# Side-chain substitutions in a nanobody against a RelE/ParE family toxin

The target, a type II toxin-antitoxin system RelE/ParE family toxin from Alphaproteobacteria: MPSDREPGYFLSRAAERDLDLIWDYTSQQWGISQADTYLRRIHAALARLPDFPGAGHAVDEIRQGYRVLPIEARCAFYRTMKDGIEVVRILHGRMAARGKFAVAKQGE

The starting nanobody (VHH): EVQLLESGGGLVQPGGSLRLSCAASGFNVRYYGMSWVRQAPGKGPEWVSGIAPFEDITYYARSVKGRFTISRDNSKNTLYLQMNSLRAEDTAVYYCARHQYVNRPSPDLSYLEYRGQGTLVTVSS

A model of the two together, with the target as the first chain:
């Protein structure tokens, strides 16, 4: 079995909803098999974050402690916590700035 | 709210089979690591099997490998454990649990979140 003590990543409820929308859109455009494949690619990219928490770009000027990792046509907004990496949102690349305001409005 | 409801347990003879179900609500089983854990009478909990998010990778305790199969149905938000070639030593209350981390289904019980009452499996002649 893999090591029991390494931190992982987890999803906010908003990020879960983002993934639902991505799957729905992708499946409608290209079918279920492609949507599943795309979500696995997103997961694979996020799964590396616990090993490389600095991989994304720091965006402290928008929200203290947040970083952004580009993943294909998406951006993952995340933060490092004591017990792992929390992925807060997964948004379209052109919505990254707007997505930060949407996250900030909810957090404000 | 996260809820997990186990079912499918019962009395079965050695060599028999059962399929356990775990209906989840409050989160999507597609996006989380999920595990089955069992607790035999008078014993501590024992991790049985785990599945990574997106159904890519499954894991099994040595005691059940080759006999048990974990799976999930994302459309029903339900986790399953198919148990074949059952033995008396498999007698236990079986619980499903959500893993704290998406990418690391782990046998370390401290990473697991339980919400259900479990389902009793009794293997007896």

The site combines a helical face (target Glu16, Leu19, Asp20, Trp23, Asp36, Leu39, Arg40 and His43) with loop residues from target Met1 to Leu11 and at Asp83. Numbering is sequential along each chain, and residues belong to the binder unless assigned to the target. All structures and binding outcomes here are computed predictions, not measurements.

## Trial 1: Tyr32 to Phe, Phe54 to Pro

Tyr32 in CDR1 hydrogen-bonds to target Glu16 and the Leu11 backbone, while Phe54 in CDR2 rests against target Leu39 and His43. Substituting both is predicted to impair binding, so the start remains the parent sequence.

No reliable pose emerges. Losing either the hydroxyl or the CDR2 aromatic ring could be responsible.

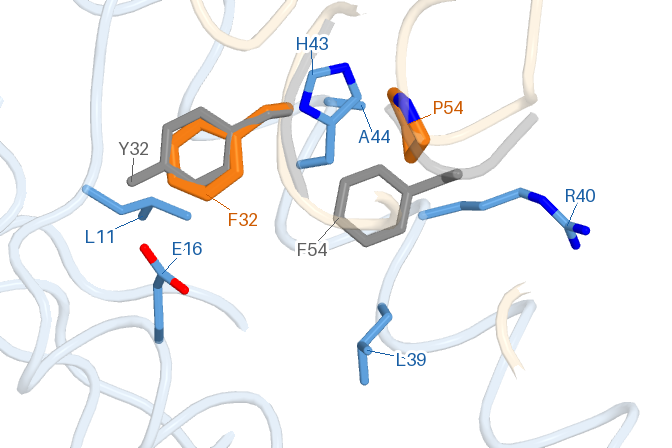
Tyr32 to Phe and Phe54 to Pro on the earlier pose, with old side chains gray, new ones orange and target residues, including Glu16 and His43, blue. These views use one predicted model apiece and draw its polar contacts as dashes; a bond that most other predictions lack is treated as absent in the text.

## Trial 2: Tyr59 to Arg, Asp108 to Ile

Tyr59 in CDR2 touches target Pro2, and Asp108 in CDR3 has no lasting partner. Following these substitutions, the binder is predicted to bind about as tightly as the parent sequence, which stays.

Arg59 loses the contact, while Ile108 meets target Asp4 and Arg5. The effects may cancel, or both may be small.

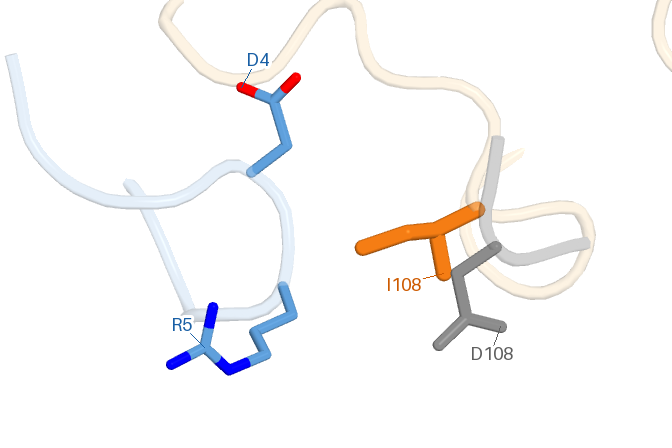
Asp108 to Ile beside target Asp4 and Arg5.

## Trial 3: Arg30 to Trp

Arg30 in CDR1 lies against target Trp23 and forms a salt bridge with target Asp36. With tryptophan here, predicted binding gets far better, and the variant becomes the parent sequence.

Trp30 covers target Trp23, Asp36 and Leu39, and new hydrogen bonds appear from CDR2 and CDR3. Burying this helical surface under a broad ring is likely worth more than an exposed salt bridge.

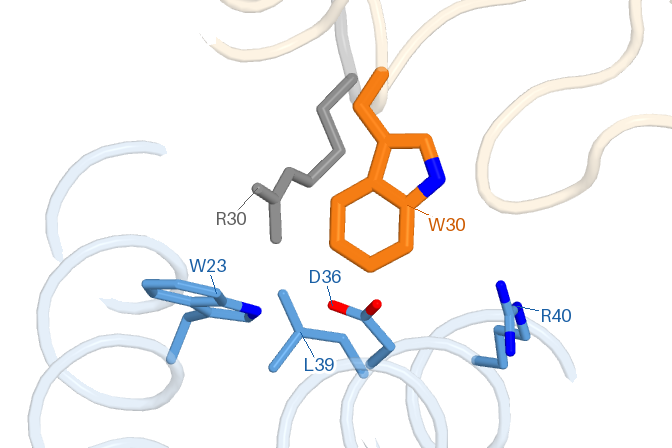
Arg30 to Trp among target Trp23, Asp36, Leu39 and Arg40.

## Trial 4: Pro105 to Val

Pro105 in CDR3 makes no consistent target contact. When valine is introduced, the modeled complex is about as tight as before, and proline stays.

Valine finds no partner either, suggesting that this position contributes little directly.

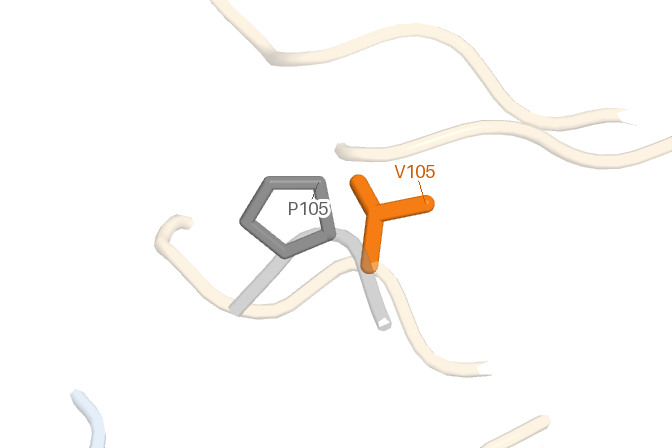
Pro105 to Val, with no target residue close enough to draw.

## Trial 5: Tyr32 to Val, Val102 to Ile

Tyr32 hydrogen-bonds to target Glu16. Val102 in CDR3 pairs backbone to backbone with target Tyr9 and touches target Leu11. These substitutions are expected to weaken binding and are dropped.

Ile102 keeps its contacts and adds target Phe10, but Val32 loses its hold on the target. The missing hydrogen bond is a plausible cost, although neither substitution is tested alone.

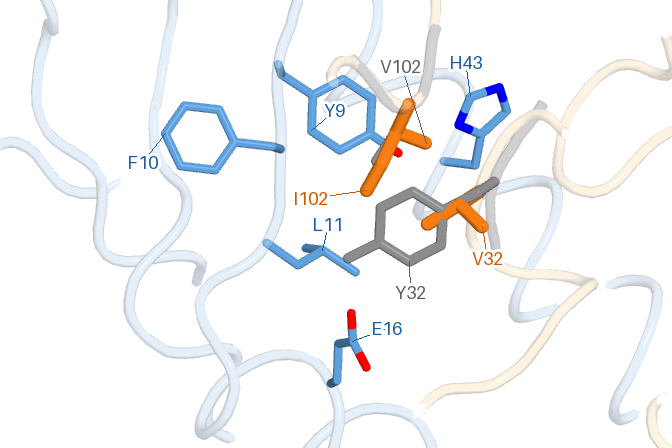
Tyr32 to Val and Val102 to Ile near target Tyr9, Phe10, Leu11 and Glu16.

## Trial 6: Tyr31 to Arg, Glu55 to Tyr

Tyr31 in CDR1 nestles among target Leu11, Glu16, Leu19 and Leu39 and hydrogen-bonds to target Asp20. Glu55 in CDR2 forms a salt bridge with target Arg40. Following both substitutions, the binder is expected to bind far less tightly, so neither is kept.

The pose is uncertain. A charge among leucines and a forfeited salt bridge could both hurt.

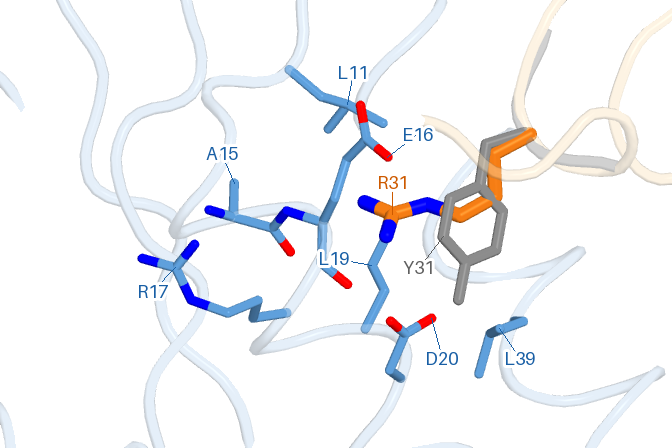
Tyr31 to Arg on the earlier pose, near target Leu11, Leu19, Asp20 and Leu39.

## Trial 7: Trp30 to Arg, Tyr31 to Leu

Trp30 spans target Trp23, Asp36 and Leu39, next to Tyr31 in its leucine-lined niche. With this pair substituted, predicted binding gets far worse, and the parent sequence stands.

The binder shifts, leaving both new side chains touching only target Trp23. Undoing the tryptophan gain likely explains part of the loss, and leucine has no hydroxyl to offer target Asp20.

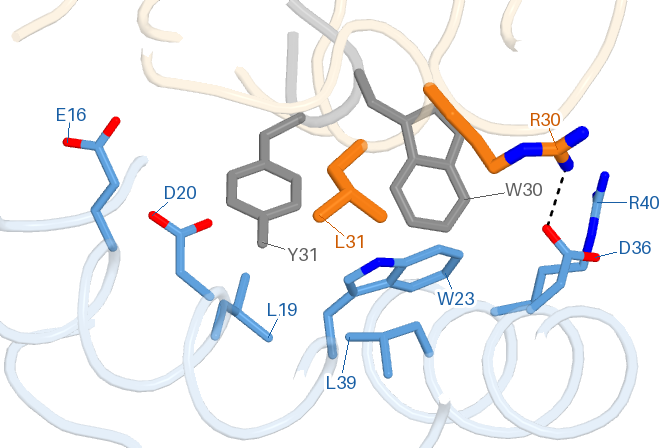
Trp30 to Arg and Tyr31 to Leu near target Asp20, Trp23, Asp36 and Leu39.

## Trial 8: Tyr31 to Arg, Tyr111 to Trp

Tyr31 bonds to target Asp20, while Tyr111 in CDR3 leans on target Arg5 and hydrogen-bonds to the target Glu6 backbone. When these substitutions are introduced, the modeled complex is far weaker, and both are discarded.

No dependable pose is found. Arg31 is shared with trial 6, which casts suspicion on it without isolating it.

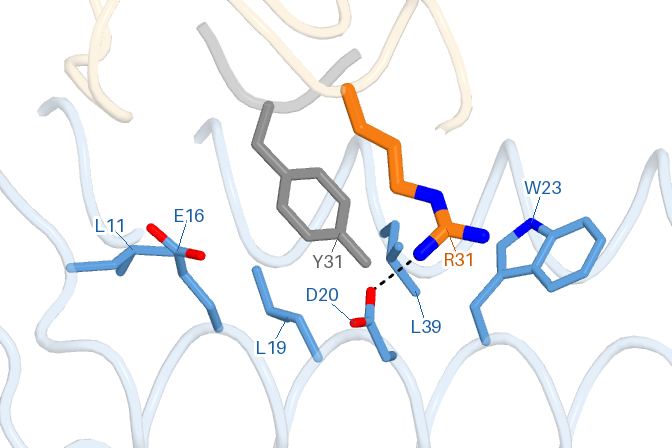
Tyr31 to Arg among target Leu11, Glu16, Leu19, Asp20 and Leu39.

## Trial 9: Pro107 to Ser, Tyr111 to Met

Pro107 in CDR3 has no stable contact in the parent sequence, and Tyr111 engages target Arg5 and Glu6. This pair of substitutions is predicted to improve binding and is carried forward.

Ser107 hydrogen-bonds to target Asp4, while Met111 only grazes target Arg5, and several other CDR3 hydrogen bonds disappear. The loop may settle more comfortably, but the contacts do not clearly explain the gain.

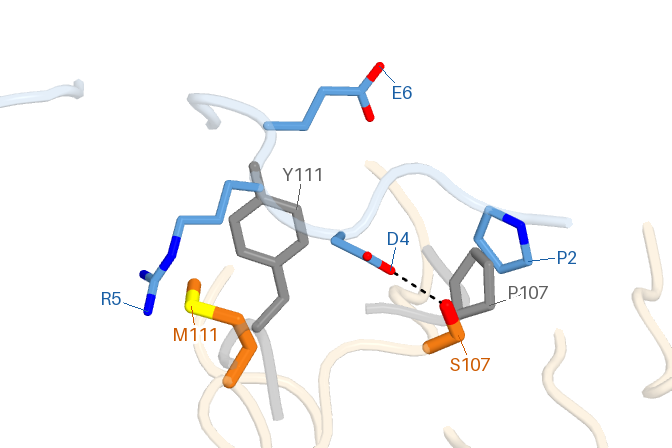
Pro107 to Ser and Tyr111 to Met beside target Pro2, Asp4, Arg5 and Glu6.

## Trial 10: Trp30 to Arg, Tyr31 to Leu

Trp30 now contacts target Asp36, Leu39 and Arg40, and Tyr31 still bonds to target Asp20. Following these substitutions, the binder is predicted to hold far less tightly, so both aromatics stay.

Arg30 reaches only target Trp23. Leu31 touches target Glu16 and Leu19 but loses the hydrogen bonds. The revised CDR3 apparently cannot make up for a poorer CDR1 fit.

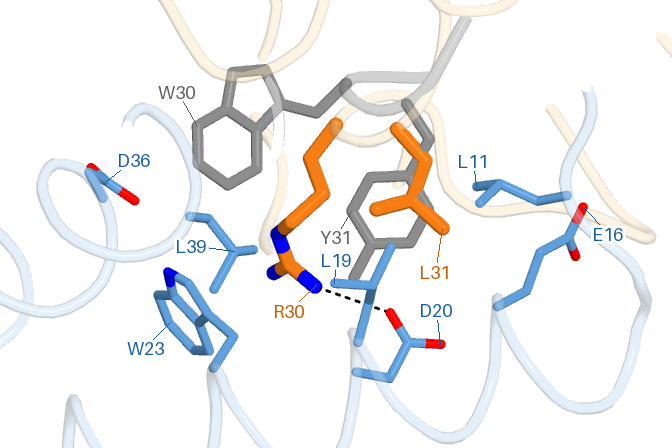
Trp30 to Arg and Tyr31 to Leu near target Glu16, Leu19, Asp20 and Trp23.

## Trial 11: Phe27 to Pro, Tyr59 to Arg

Phe27 in CDR1 brushes target Glu16, and Tyr59 sits against target Pro2. For this pair, computed binding gets far worse, and the parent sequence is retained.

Pro27 meets target Asp20, Arg59 skims target Pro2, and Tyr31 loses target Leu11 and Glu16. Since Arg59 seems tolerated in trial 2, proline may be distorting CDR1, though it is not tested alone.

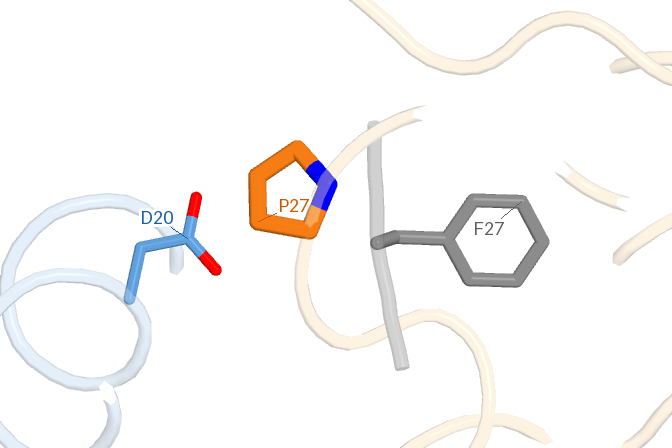
Phe27 to Pro beside target Asp20, with the old binder laid onto the new pose.

## Trial 12: Arg104 to Met

Arg104 in CDR3 forms a salt bridge with target Glu6. When methionine is introduced, predicted affinity is essentially no different, and arginine stays.

Met104 has no persistent contact, while Asn28 gains hydrogen bonds to target Glu16 and Asp20. The salt bridge may be worth little, or those gains may offset it.

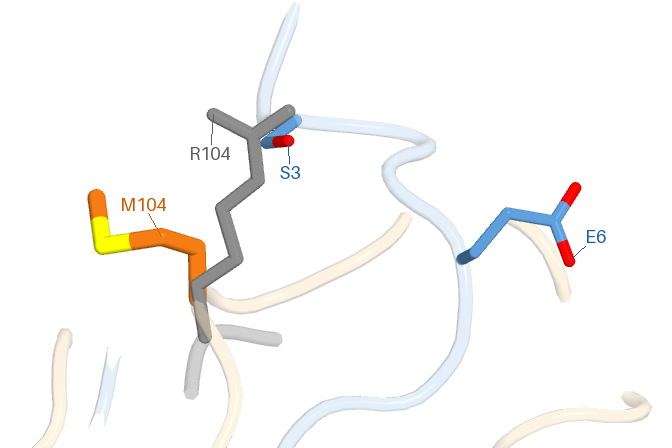
Arg104 to Met near target Ser3 and Glu6.

## Trial 13: Phe54 to Leu, Ile57 to Thr

Phe54 presses against target Leu39 and His43, with a backbone hydrogen bond to target Arg40. Its CDR2 neighbor Ile57 has no regular partner. Substituting both is predicted to impair binding severely, and neither substitution is kept.

Leu54 retains target Arg40 and His43 but loses target Leu39, and Thr57 remains unengaged. Trp30 also loses contacts. Leucine may be too small for this patch, though an indirect effect of Thr57 is possible.

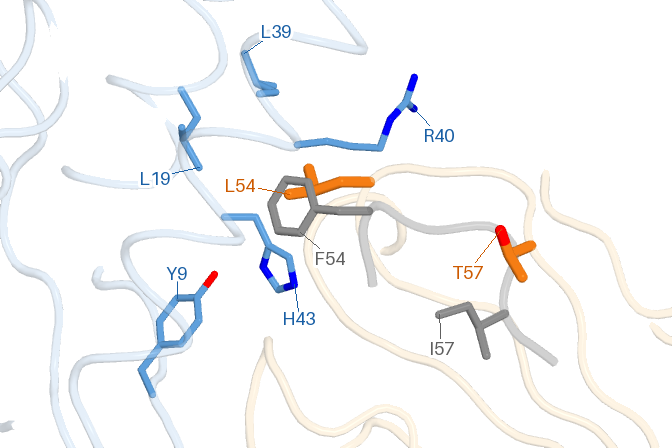
Phe54 to Leu and Ile57 to Thr, with target Leu39, Arg40 and His43.

## Trial 14: Pro53 to Leu

Pro53 in CDR2 makes only glancing contact with target His43. With leucine here, predicted binding gets far worse, so proline stays.

There is no trustworthy pose to inspect. Proline may shape the turn that presents Phe54, or leucine may simply not fit.

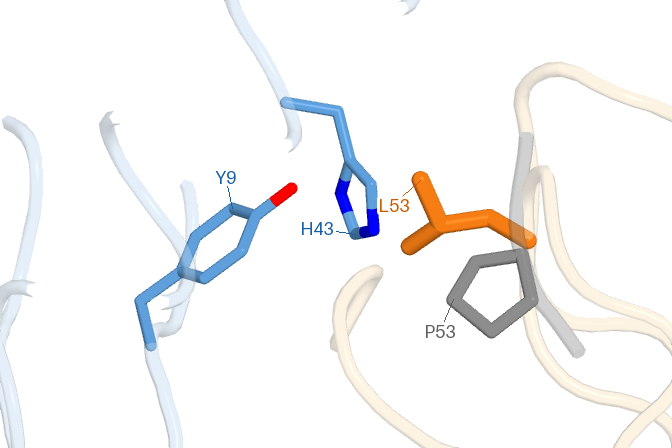
Pro53 to Leu near target Tyr9 and His43.

## Trial 15: Phe54 to Arg, Asp108 to Tyr

Phe54 covers target Leu39 and His43, and Asp108 now touches target Asp4. Following these substitutions, the binder is expected to bind far less tightly, and both are dropped.

The pose is again unresolved. Arginine seems poorly suited to a largely nonpolar patch, but Tyr108 could contribute too.

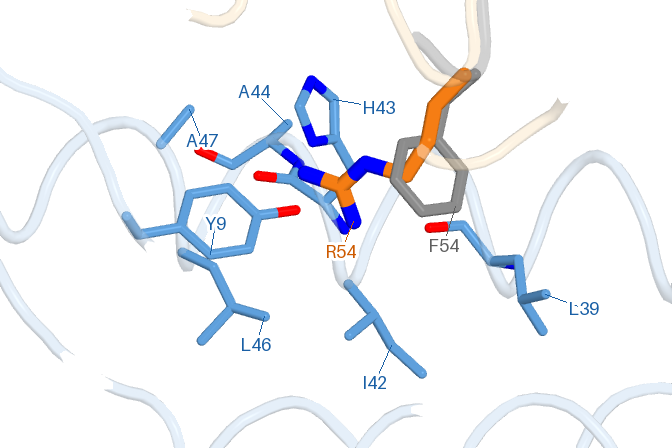
Phe54 to Arg on the earlier pose, near target Tyr9, Leu39, His43 and Ala47.

## Trial 16: Tyr101 to Lys, Ser106 to Asn

In CDR3, Tyr101 lies against target Gly8 and Phe10, and Ser106 lightly touches target Pro2 through Asp4. When both substitutions are introduced, the modeled complex is tighter, and the variant becomes the parent sequence.

Lys101 runs along target Gly8, Tyr9 and Phe10 and hydrogen-bonds to the target Asp83 backbone, while Asn106 stays peripheral. Lysine's long chain and polar tip may suit this spot, but the gain belongs to the pair.

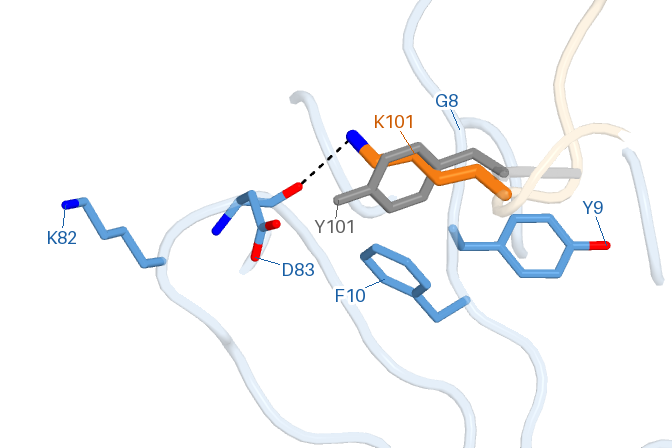
Tyr101 to Lys beside target Gly8, Tyr9, Phe10, Lys82 and Asp83.

## The resulting design

The best sequence overall: EVQLLESGGGLVQPGGSLRLSCAASGFNVWYYGMSWVRQAPGKGPEWVSGIAPFEDITYYARSVKGRFTISRDNSKNTLYLQMNSLRAEDTAVYYCARHQKVNRPNSDLSMLEYRGQGTLVTVSS

It carries Arg30 to Trp, Tyr101 to Lys, Ser106 to Asn, Pro107 to Ser and Tyr111 to Met. Its interface is modeled with confidence, and its predicted binding is far better than that of the start.

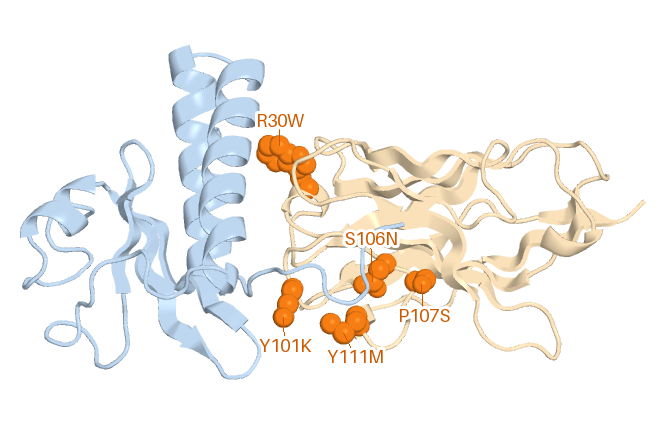
The whole final complex, with the target pale blue, the binder pale orange and side chains that differ from the start as orange spheres.

## What this target wants

The predictions favor aromatic side chains against the target helices: Trp30 over target Asp36 and Leu39, Tyr31 among the leucines and bonded to target Asp20, Tyr32 bonded to target Glu16, and Phe54 across target Leu39 and His43. Among these, only Trp30 is supported by a single substitution. Nearby, acidic Glu55 complements target Arg40.

Along the target's N-terminal loop, the favored design pairs the Val102 backbone with target Tyr9 and includes Lys101 with Asn106, and Ser107 with Met111. Positions 104 and 105 look more forgiving.

The predictions argue against leucine at position 53 and, from paired substitutions, against proline at 27, losing the hydroxyl at 32, and smaller or positively charged side chains at 31 and 54.